User: What is the target, and where does the binder sit on it?

Reply: It is RelE from Lysinibacillus, the toxin of a toxin-antitoxin addiction module. The site combines an exposed strand, nonpolar helical surface and a charged patch. The structures and outcomes here are computed, so they are plausible expectations that no measurement has confirmed.

User: The target sequence is: MYNETYKSKIFIQTELFQSQWEKLLLSDQDLRELEFEIGNNSENHNIVEGTGGIKKFRFSPSSLKRSKSDAYRIYYLPAGKSDSQYIFLMTVYDKKEIDNLTKSQRNKLKKVVEILKESLKKK

The starting design, an 87-residue minibinder, is: DAYEILKNLQVTVRDEDGKLGFVKMSLDAFVEAAKKRDPEELQAKSRAVYKPGMASEDPKLDESGTSLVAKVKFEGHDVELILPLNQ

Folding the sequences together gives this model.
Amino acid sequence: MYNETYKSKIFIQTELFQSQWEKLLLSDQDLRELEFEIGNNSENHNIVEGTGGIKKFRFSPSSLKRSKSDAYRIYYLPAGKSDSQYIFLMTVYDKKEIDNLTKSQRNKLKKVVEILKESLKKK
Amino acid sequence: DAYEILKNLQVTVRDEDGKLGFVKMSLDAFVEAAKKRDPEELQAKSRAVYKPGMASEDPKLDESGTSLVAKVKFEGHDVELILPLNQ
């Protein structure tokens, strides 16, 4: 199961993502579900305007209680040479806390994307 | 700051049974490895950190007591393998 649909993708967590994931008390099983969703549905996720290629989607892990319909918003950058085989997990928020990124937040993420893309290019 | 977000990357790795671990590395170390290997090779190399004898010393609990930390060699870099205990 774990290797079949996303085996060629490498998931990399930024320090911001690590901090937010821990703060939200999300688990390893939740991370498995996140990886599966990105590995199978990346083409269906929306691009965040003004970030240089960050995608977002609504994440509702199976661990959510039945009485709650709260969702998280995942922001990630598909990167790599030809197939976007690196997935940089940029950040995650509870939608109740942050409904949409501000322009300042989008500009900050754009700078992160620029650094990543420049670093991955041959000089 | 954008560089602070990228200062400490954690590459997600899983062993043959799917057990979660993280290889902690700098952006420069990751980029160097990614330029040498295509992603499938890099993923296979990352799983090799689980082989017996790859750690330079016995794993130790981290300060919080929630993970084992082992020092391993990965793509020519001395890095930490982080193994969460609560999976």

How do they fit together?

Reply: The binder's first strand pairs with the target's strand at Phe11 and Gln13, while its first helix lies against the target's Val112, Ile115 and Leu116. Binder Phe30 rests on target Ile12, Tyr86 and Phe88, and binder Arg14 forms salt bridges with target Asp28 and Glu35. This is our working design, and each mutant is compared with the working design of the moment.

User: What happens on changing the binder's phenylalanine 22 to asparagine and proline 39 to asparagine?

Reply: The predicted effect is strongly negative. Phe22, in the second strand, touches target Leu31, and Pro39, in the third helix, rests on target Ile10, Gln85 and Tyr86. Neither asparagine keeps a steady contact. Small polar groups probably cover these surfaces poorly, though the two effects cannot be separated.

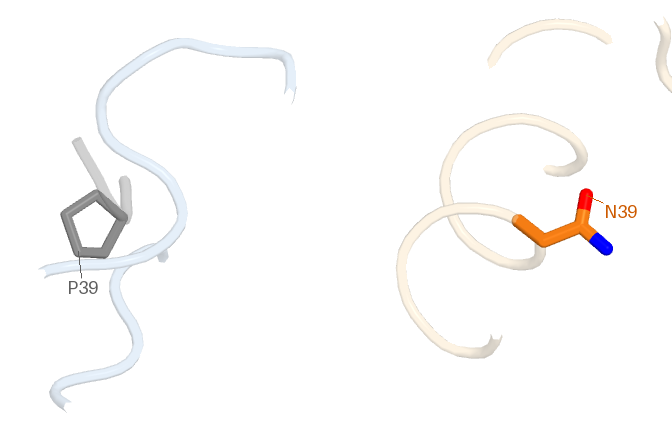
Proline 39 to asparagine, with the old binder laid onto the new pose and no target residue near enough to draw; close-ups show old side chains gray, new ones orange and target residues blue. Throughout, dashed lines are the polar contacts of just the one model drawn; only those that persist from model to model count as bonds in the text.

User: And tyrosine 3 to lysine with proline 39 to isoleucine?

Reply: This mutant underperforms in silico. In the first helix, Tyr3 lies against target Ile115, which lysine only grazes. Ile39 keeps the target's Ile10 but gives up Gln85 and Tyr86. The thinner packing may matter, but neither mutation can be blamed alone.

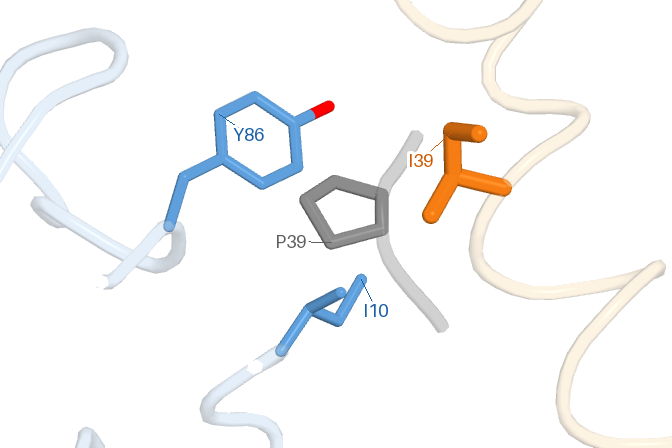
Proline 39 to isoleucine near target Ile10 and Tyr86, with the old binder laid onto the new pose.

User: How about glutamine 10 to asparagine and phenylalanine 22 to tryptophan?

Reply: The model sees essentially no change. The shorter Asn10, in the first strand, loses target Gln18 but keeps the backbone hydrogen bond to target Gln13, which needs no particular side chain. Trp22 trades the target's Leu31 for Gln13, so gains and losses may cancel.

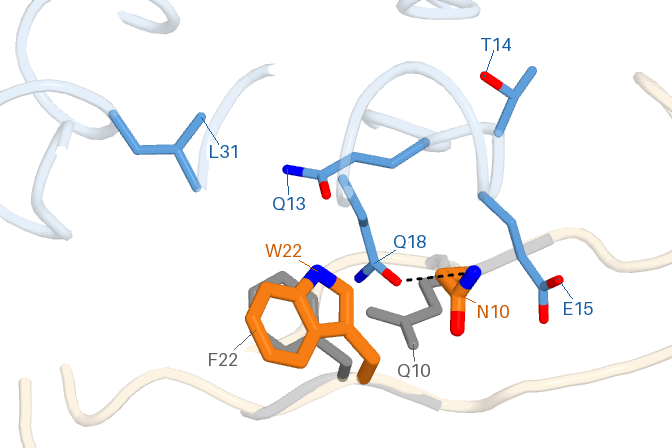
Glutamine 10 to asparagine and phenylalanine 22 to tryptophan, with target Gln13, Thr14, Glu15, Gln18 and Leu31.

User: What about glycine 18 to alanine and leucine 42 to glutamine?

Reply: That mutant is far less likely to bind, by the model. The backbone of Gly18, in the second strand, hydrogen-bonds to target Arg32, and alanine loses this. In the third helix, Leu42 covers target Ile10, whereas glutamine hydrogen-bonds to target Gln85 instead. The backbone pairing of binder Thr12 with target Phe11 also goes. Glycine's flexibility or leucine's nonpolar bulk could be what is missed.

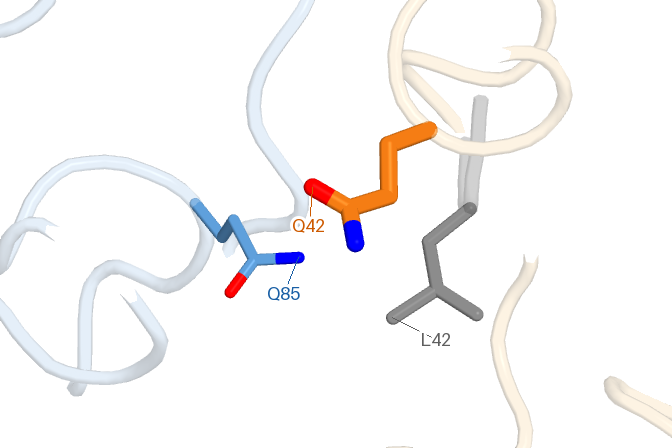
Leucine 42 to glutamine beside target Gln85, with the old binder laid onto the new pose.

User: How do alanine 2 to isoleucine and alanine 34 to aspartate fare?

Reply: The pair is computed to be unfavorable. Ile2, in the first helix, keeps the target's Lys111 and Val112 and adds Ile115. Ala34, in the second helix, only brushes target Tyr86 and Leu120, while aspartate presses on both and hydrogen-bonds to the tyrosine. Added contacts don't explain a loss, though placing a charge beside leucine may be costly.

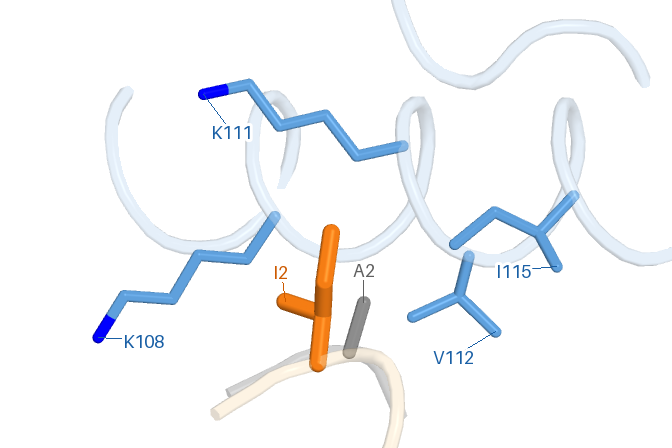
Alanine 2 to isoleucine, with target Lys108, Lys111, Val112 and Ile115.

User: What do aspartate 15 to arginine and leucine 20 to arginine do?

Reply: Their predicted effect is neutral. Position 15, in the first strand, has no lasting target contact either way. Leu20, in the second strand, lies on target Asp28 and Leu31. Arginine leaves Leu31 and forms salt bridges with the target's Asp28 and Glu35, but sits near its positive Arg32. Binder Arg14 also loses Asp28, so the charge pairing seems largely redistributed.

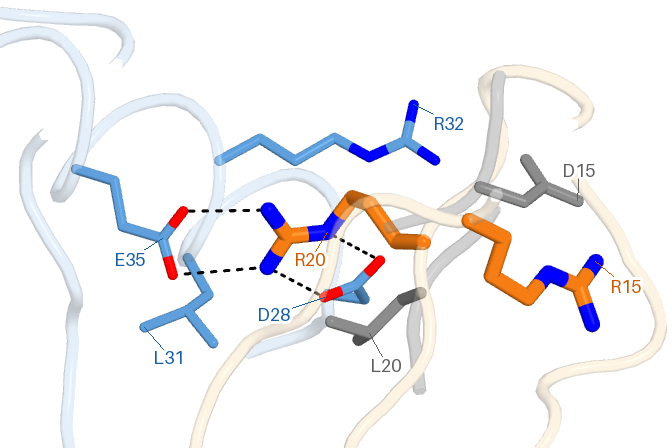
Leucine 20 to arginine and aspartate 15 to arginine, with target Asp28, Leu31, Arg32 and Glu35.

User: And glutamine 10 to arginine?

Reply: It performs on a par with the working design in silico. Like glutamine, arginine bonds to target Gln13 through the backbone, and both lies against and hydrogen-bonds to target Gln18. Its charge finds no new partner.

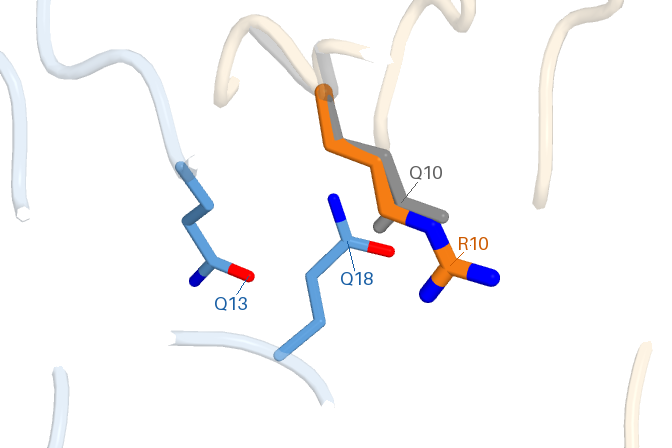
Glutamine 10 to arginine, with target Gln13 and Gln18.

User: What of leucine 27 to tyrosine with alanine 34 to tryptophan?

Reply: The predicted effect is negative. Leu27, in the second helix, only skims target Ile115, Leu116 and Ser119. Tyrosine settles against them, hydrogen-bonding to Ser119 and the Ile115 backbone, while Trp34 reaches target Tyr86, Leu120 and Lys122. Elsewhere, binder Gln10 loses its bond to target Gln18, and binder Arg14 its bridge to target Asp28. The bulky rings may shift the binder's seating.

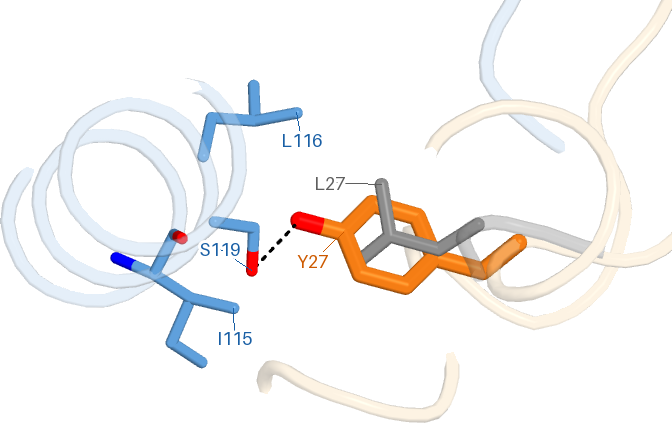
Leucine 27 to tyrosine, with target Ile115, Leu116 and Ser119.

User: What about alanine 33 to isoleucine with proline 39 to isoleucine?

Reply: The model finds binding about as likely as before. Position 33, in the second helix, stays clear of the target, and Ile39 again holds only target Ile10. Isoleucine at 39 is thus tolerable in at least this combination.

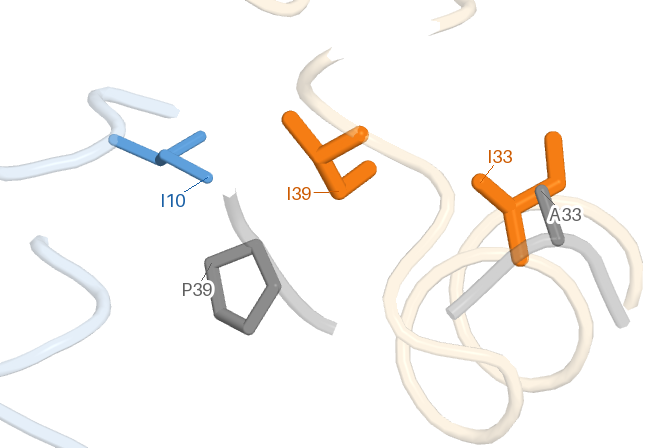
Proline 39 to isoleucine and alanine 33 to isoleucine, with target Ile10 and the old binder laid onto the new pose.

User: And leucine 20 to isoleucine?

Reply: It is computed to make little difference. The side chain moves from the target's Asp28 and Leu31 to its Arg32, while binder Phe22 picks up Asp28. This patch appears to accept several packing arrangements.

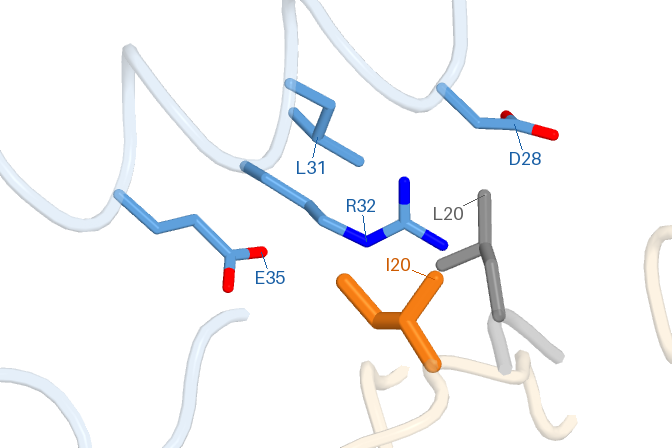
Leucine 20 to isoleucine, with target Asp28, Leu31, Arg32 and Glu35.

User: What happens with tyrosine 3 to lysine and glutamine 10 to tryptophan?

Reply: This mutant outperforms the working design in silico and replaces it, so both mutations carry forward. Lys3 lets go of target Ile115. Trp10 keeps the backbone pairing, spreads over target Gln13 and Gln18, and swaps a hydrogen bond to Gln18 for one to target Glu15. A broad ring with a hydrogen-bond donor plausibly suits this polar surface, although neither mutation appears alone.

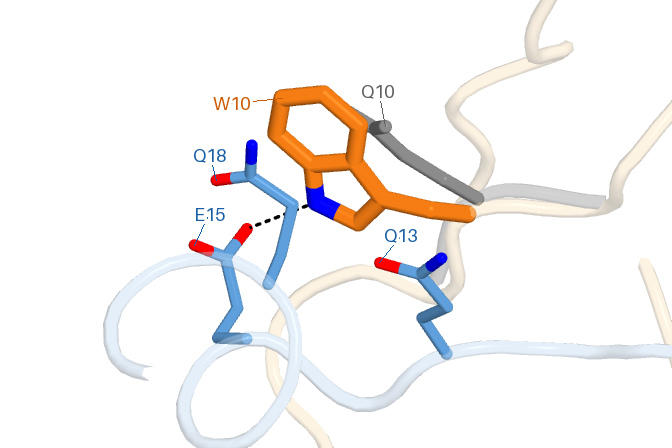
Glutamine 10 to tryptophan, with target Gln13, Glu15 and Gln18.

User: From there, what does lysine 35 to serine do?

Reply: The predicted effect is negligible. Lys35, in the second helix, touches target Lys122 and Lys123 and hydrogen-bonds to the Lys122 backbone. Serine retains only Lys123, suggesting that this contact with the target's tail contributes little.

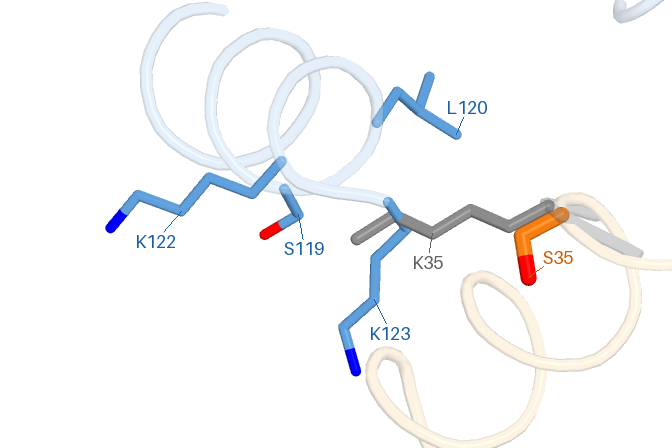
Lysine 35 to serine, with target Ser119, Leu120, Lys122 and Lys123.

User: And valine 49 to alanine?

Reply: The mutant is more likely to bind, by the model, and becomes the working design. Neither residue, in the third helix, contacts the target steadily, so any effect is presumably indirect. Binder Asn8 gains a backbone hydrogen bond with target Glu15, binder Val11 meets target Ile10, and binder Pro39 reaches target Ser84. The smaller side chain may let the binder settle differently.

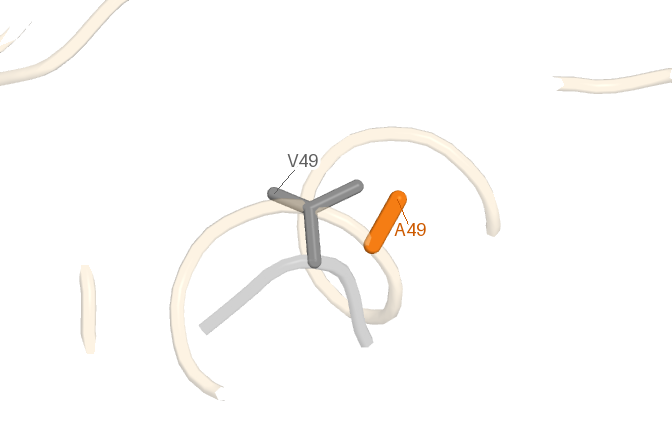
Valine 49 to alanine, with no target residue near enough to draw.

User: How does leucine 42 to valine fare?

Reply: It comes out level in silico. Valine exchanges the target's Ile10 for Tyr86, and neighboring binder Gln43 loses its bond to the backbone of target Lys9. The side chain remains nonpolar and still finds a surface to cover, which may be enough.

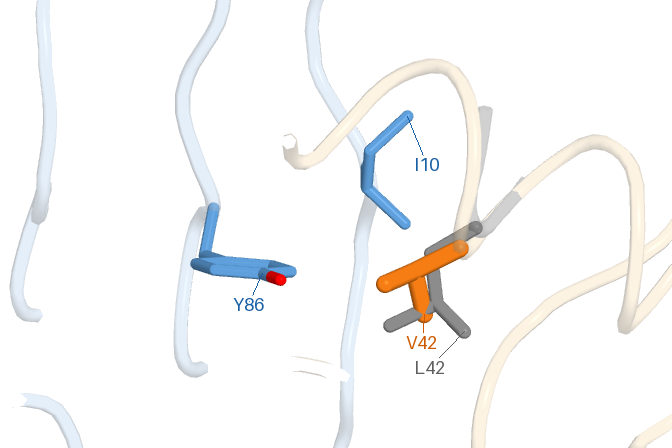
Leucine 42 to valine, with target Ile10 and Tyr86.

User: What about leucine 20 to alanine and alanine 34 to leucine?

Reply: Together they are computed to be highly unfavorable. Ala20 gives up packing on target Asp28 and Leu31, leaving a backbone hydrogen bond to Asp28. Leu34 touches target Tyr86, as alanine does in the working design. Binder Asn8 also loses its backbone pairing with target Glu15. Too little bulk at 20, too much at 34, or both could be responsible.

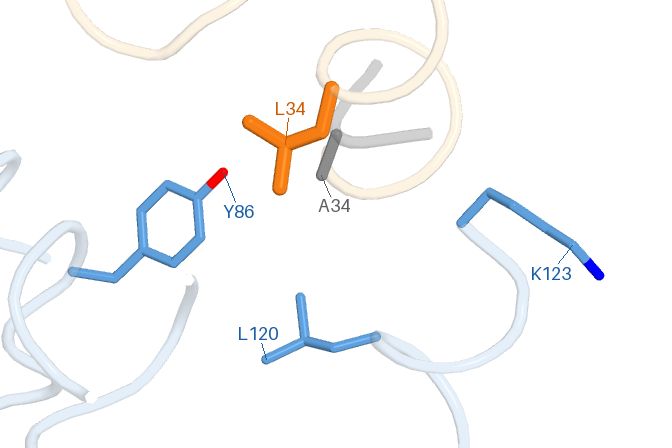
Alanine 34 to leucine, with target Tyr86, Leu120 and Lys123.

User: And aspartate 38 to serine with glutamine 43 to tyrosine?

Reply: The prediction hardly moves. Position 38, in a loop, stays at the fringe near target Ser84. Tyr43 keeps glutamine's contact with target Ile10 but loses the bond to the target's Lys9 backbone. Binder Glu40 gains a hydrogen bond to Ser84, which may compensate.

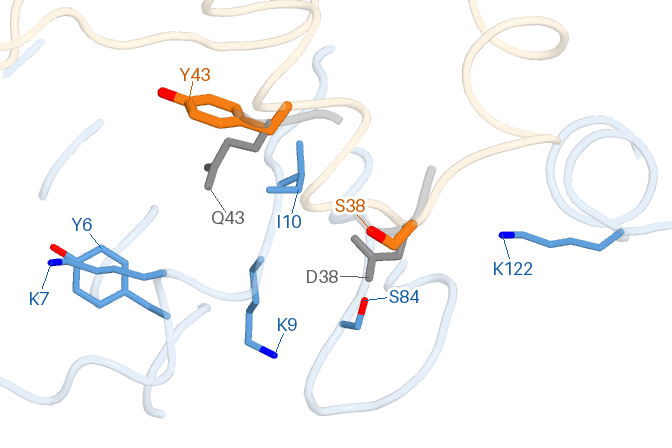
Glutamine 43 to tyrosine and aspartate 38 to serine, with target Tyr6, Lys7, Lys9, Ile10, Ser84 and Lys122.

User: What do arginine 14 to lysine and leucine 42 to alanine do?

Reply: This mutant underperforms by a wide margin in silico. Arg14, in the first strand, bridges target Asp28 and Glu35, while lysine holds neither despite carrying the same charge. Ala42 scarcely reaches target Ile10, which leucine covers. Arginine's broad charged tip and leucine's reach may both matter, but this pair cannot tell them apart.

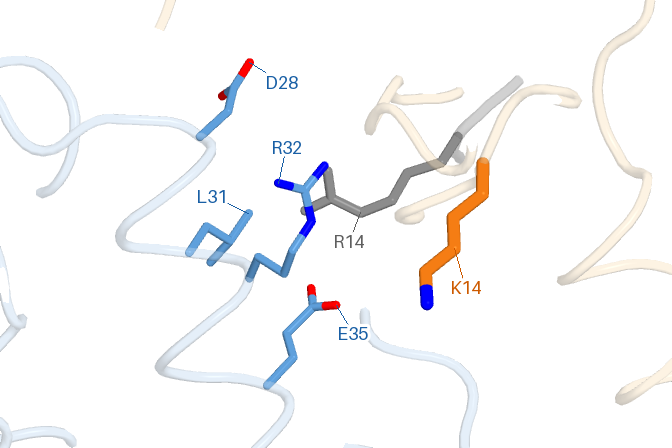
Arginine 14 to lysine, with target Asp28, Leu31, Arg32 and Glu35.

User: Which design comes out best overall?

Reply: The one carrying tyrosine 3 to lysine, glutamine 10 to tryptophan and valine 49 to alanine. It far outperforms the start in silico, and its interface is predicted with confidence.

Its sequence is: DAKEILKNLWVTVRDEDGKLGFVKMSLDAFVEAAKKRDPEELQAKSRAAYKPGMASEDPKLDESGTSLVAKVKFEGHDVELILPLNQ

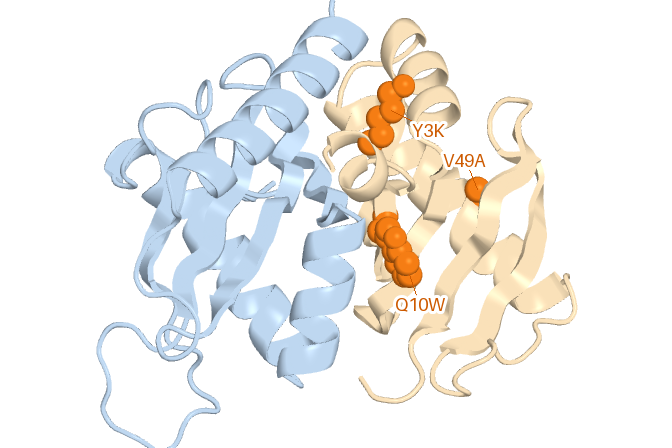
The whole final complex, with the target pale blue, the binder pale orange and side chains that differ from the start as orange spheres.

User: So what does this target want from a binder?

Reply: The predictions favor a strand that pairs, through binder positions 8, 10 and 12, with the target's Glu15, Gln13 and Phe11. Nonpolar residues flank it: binder Ile5 and Leu6 against the target's helix around Val112, and binder Phe30 on target Ile12, Tyr86 and Phe88. Those three are never mutated, so their importance is inferred from contacts.

On the binder, the model favors tryptophan at 10, seen alongside lysine at 3, and alanine at 49, away from the interface. It supports keeping arginine at 14 for the target's acidic residues and glycine at 18 near target Arg32. Position 20 accepts leucine, isoleucine or arginine, position 22 an aromatic ring, position 39 proline or sometimes isoleucine, and position 42 leucine or valine.

The predictions argue against enlarging Ala34, shrinking Leu20 to alanine, placing asparagine at 22 and 39, or putting glutamine or alanine at 42. Each warning comes from paired mutations, so individual blame is uncertain. Extra contacts alone do not reliably improve predicted binding.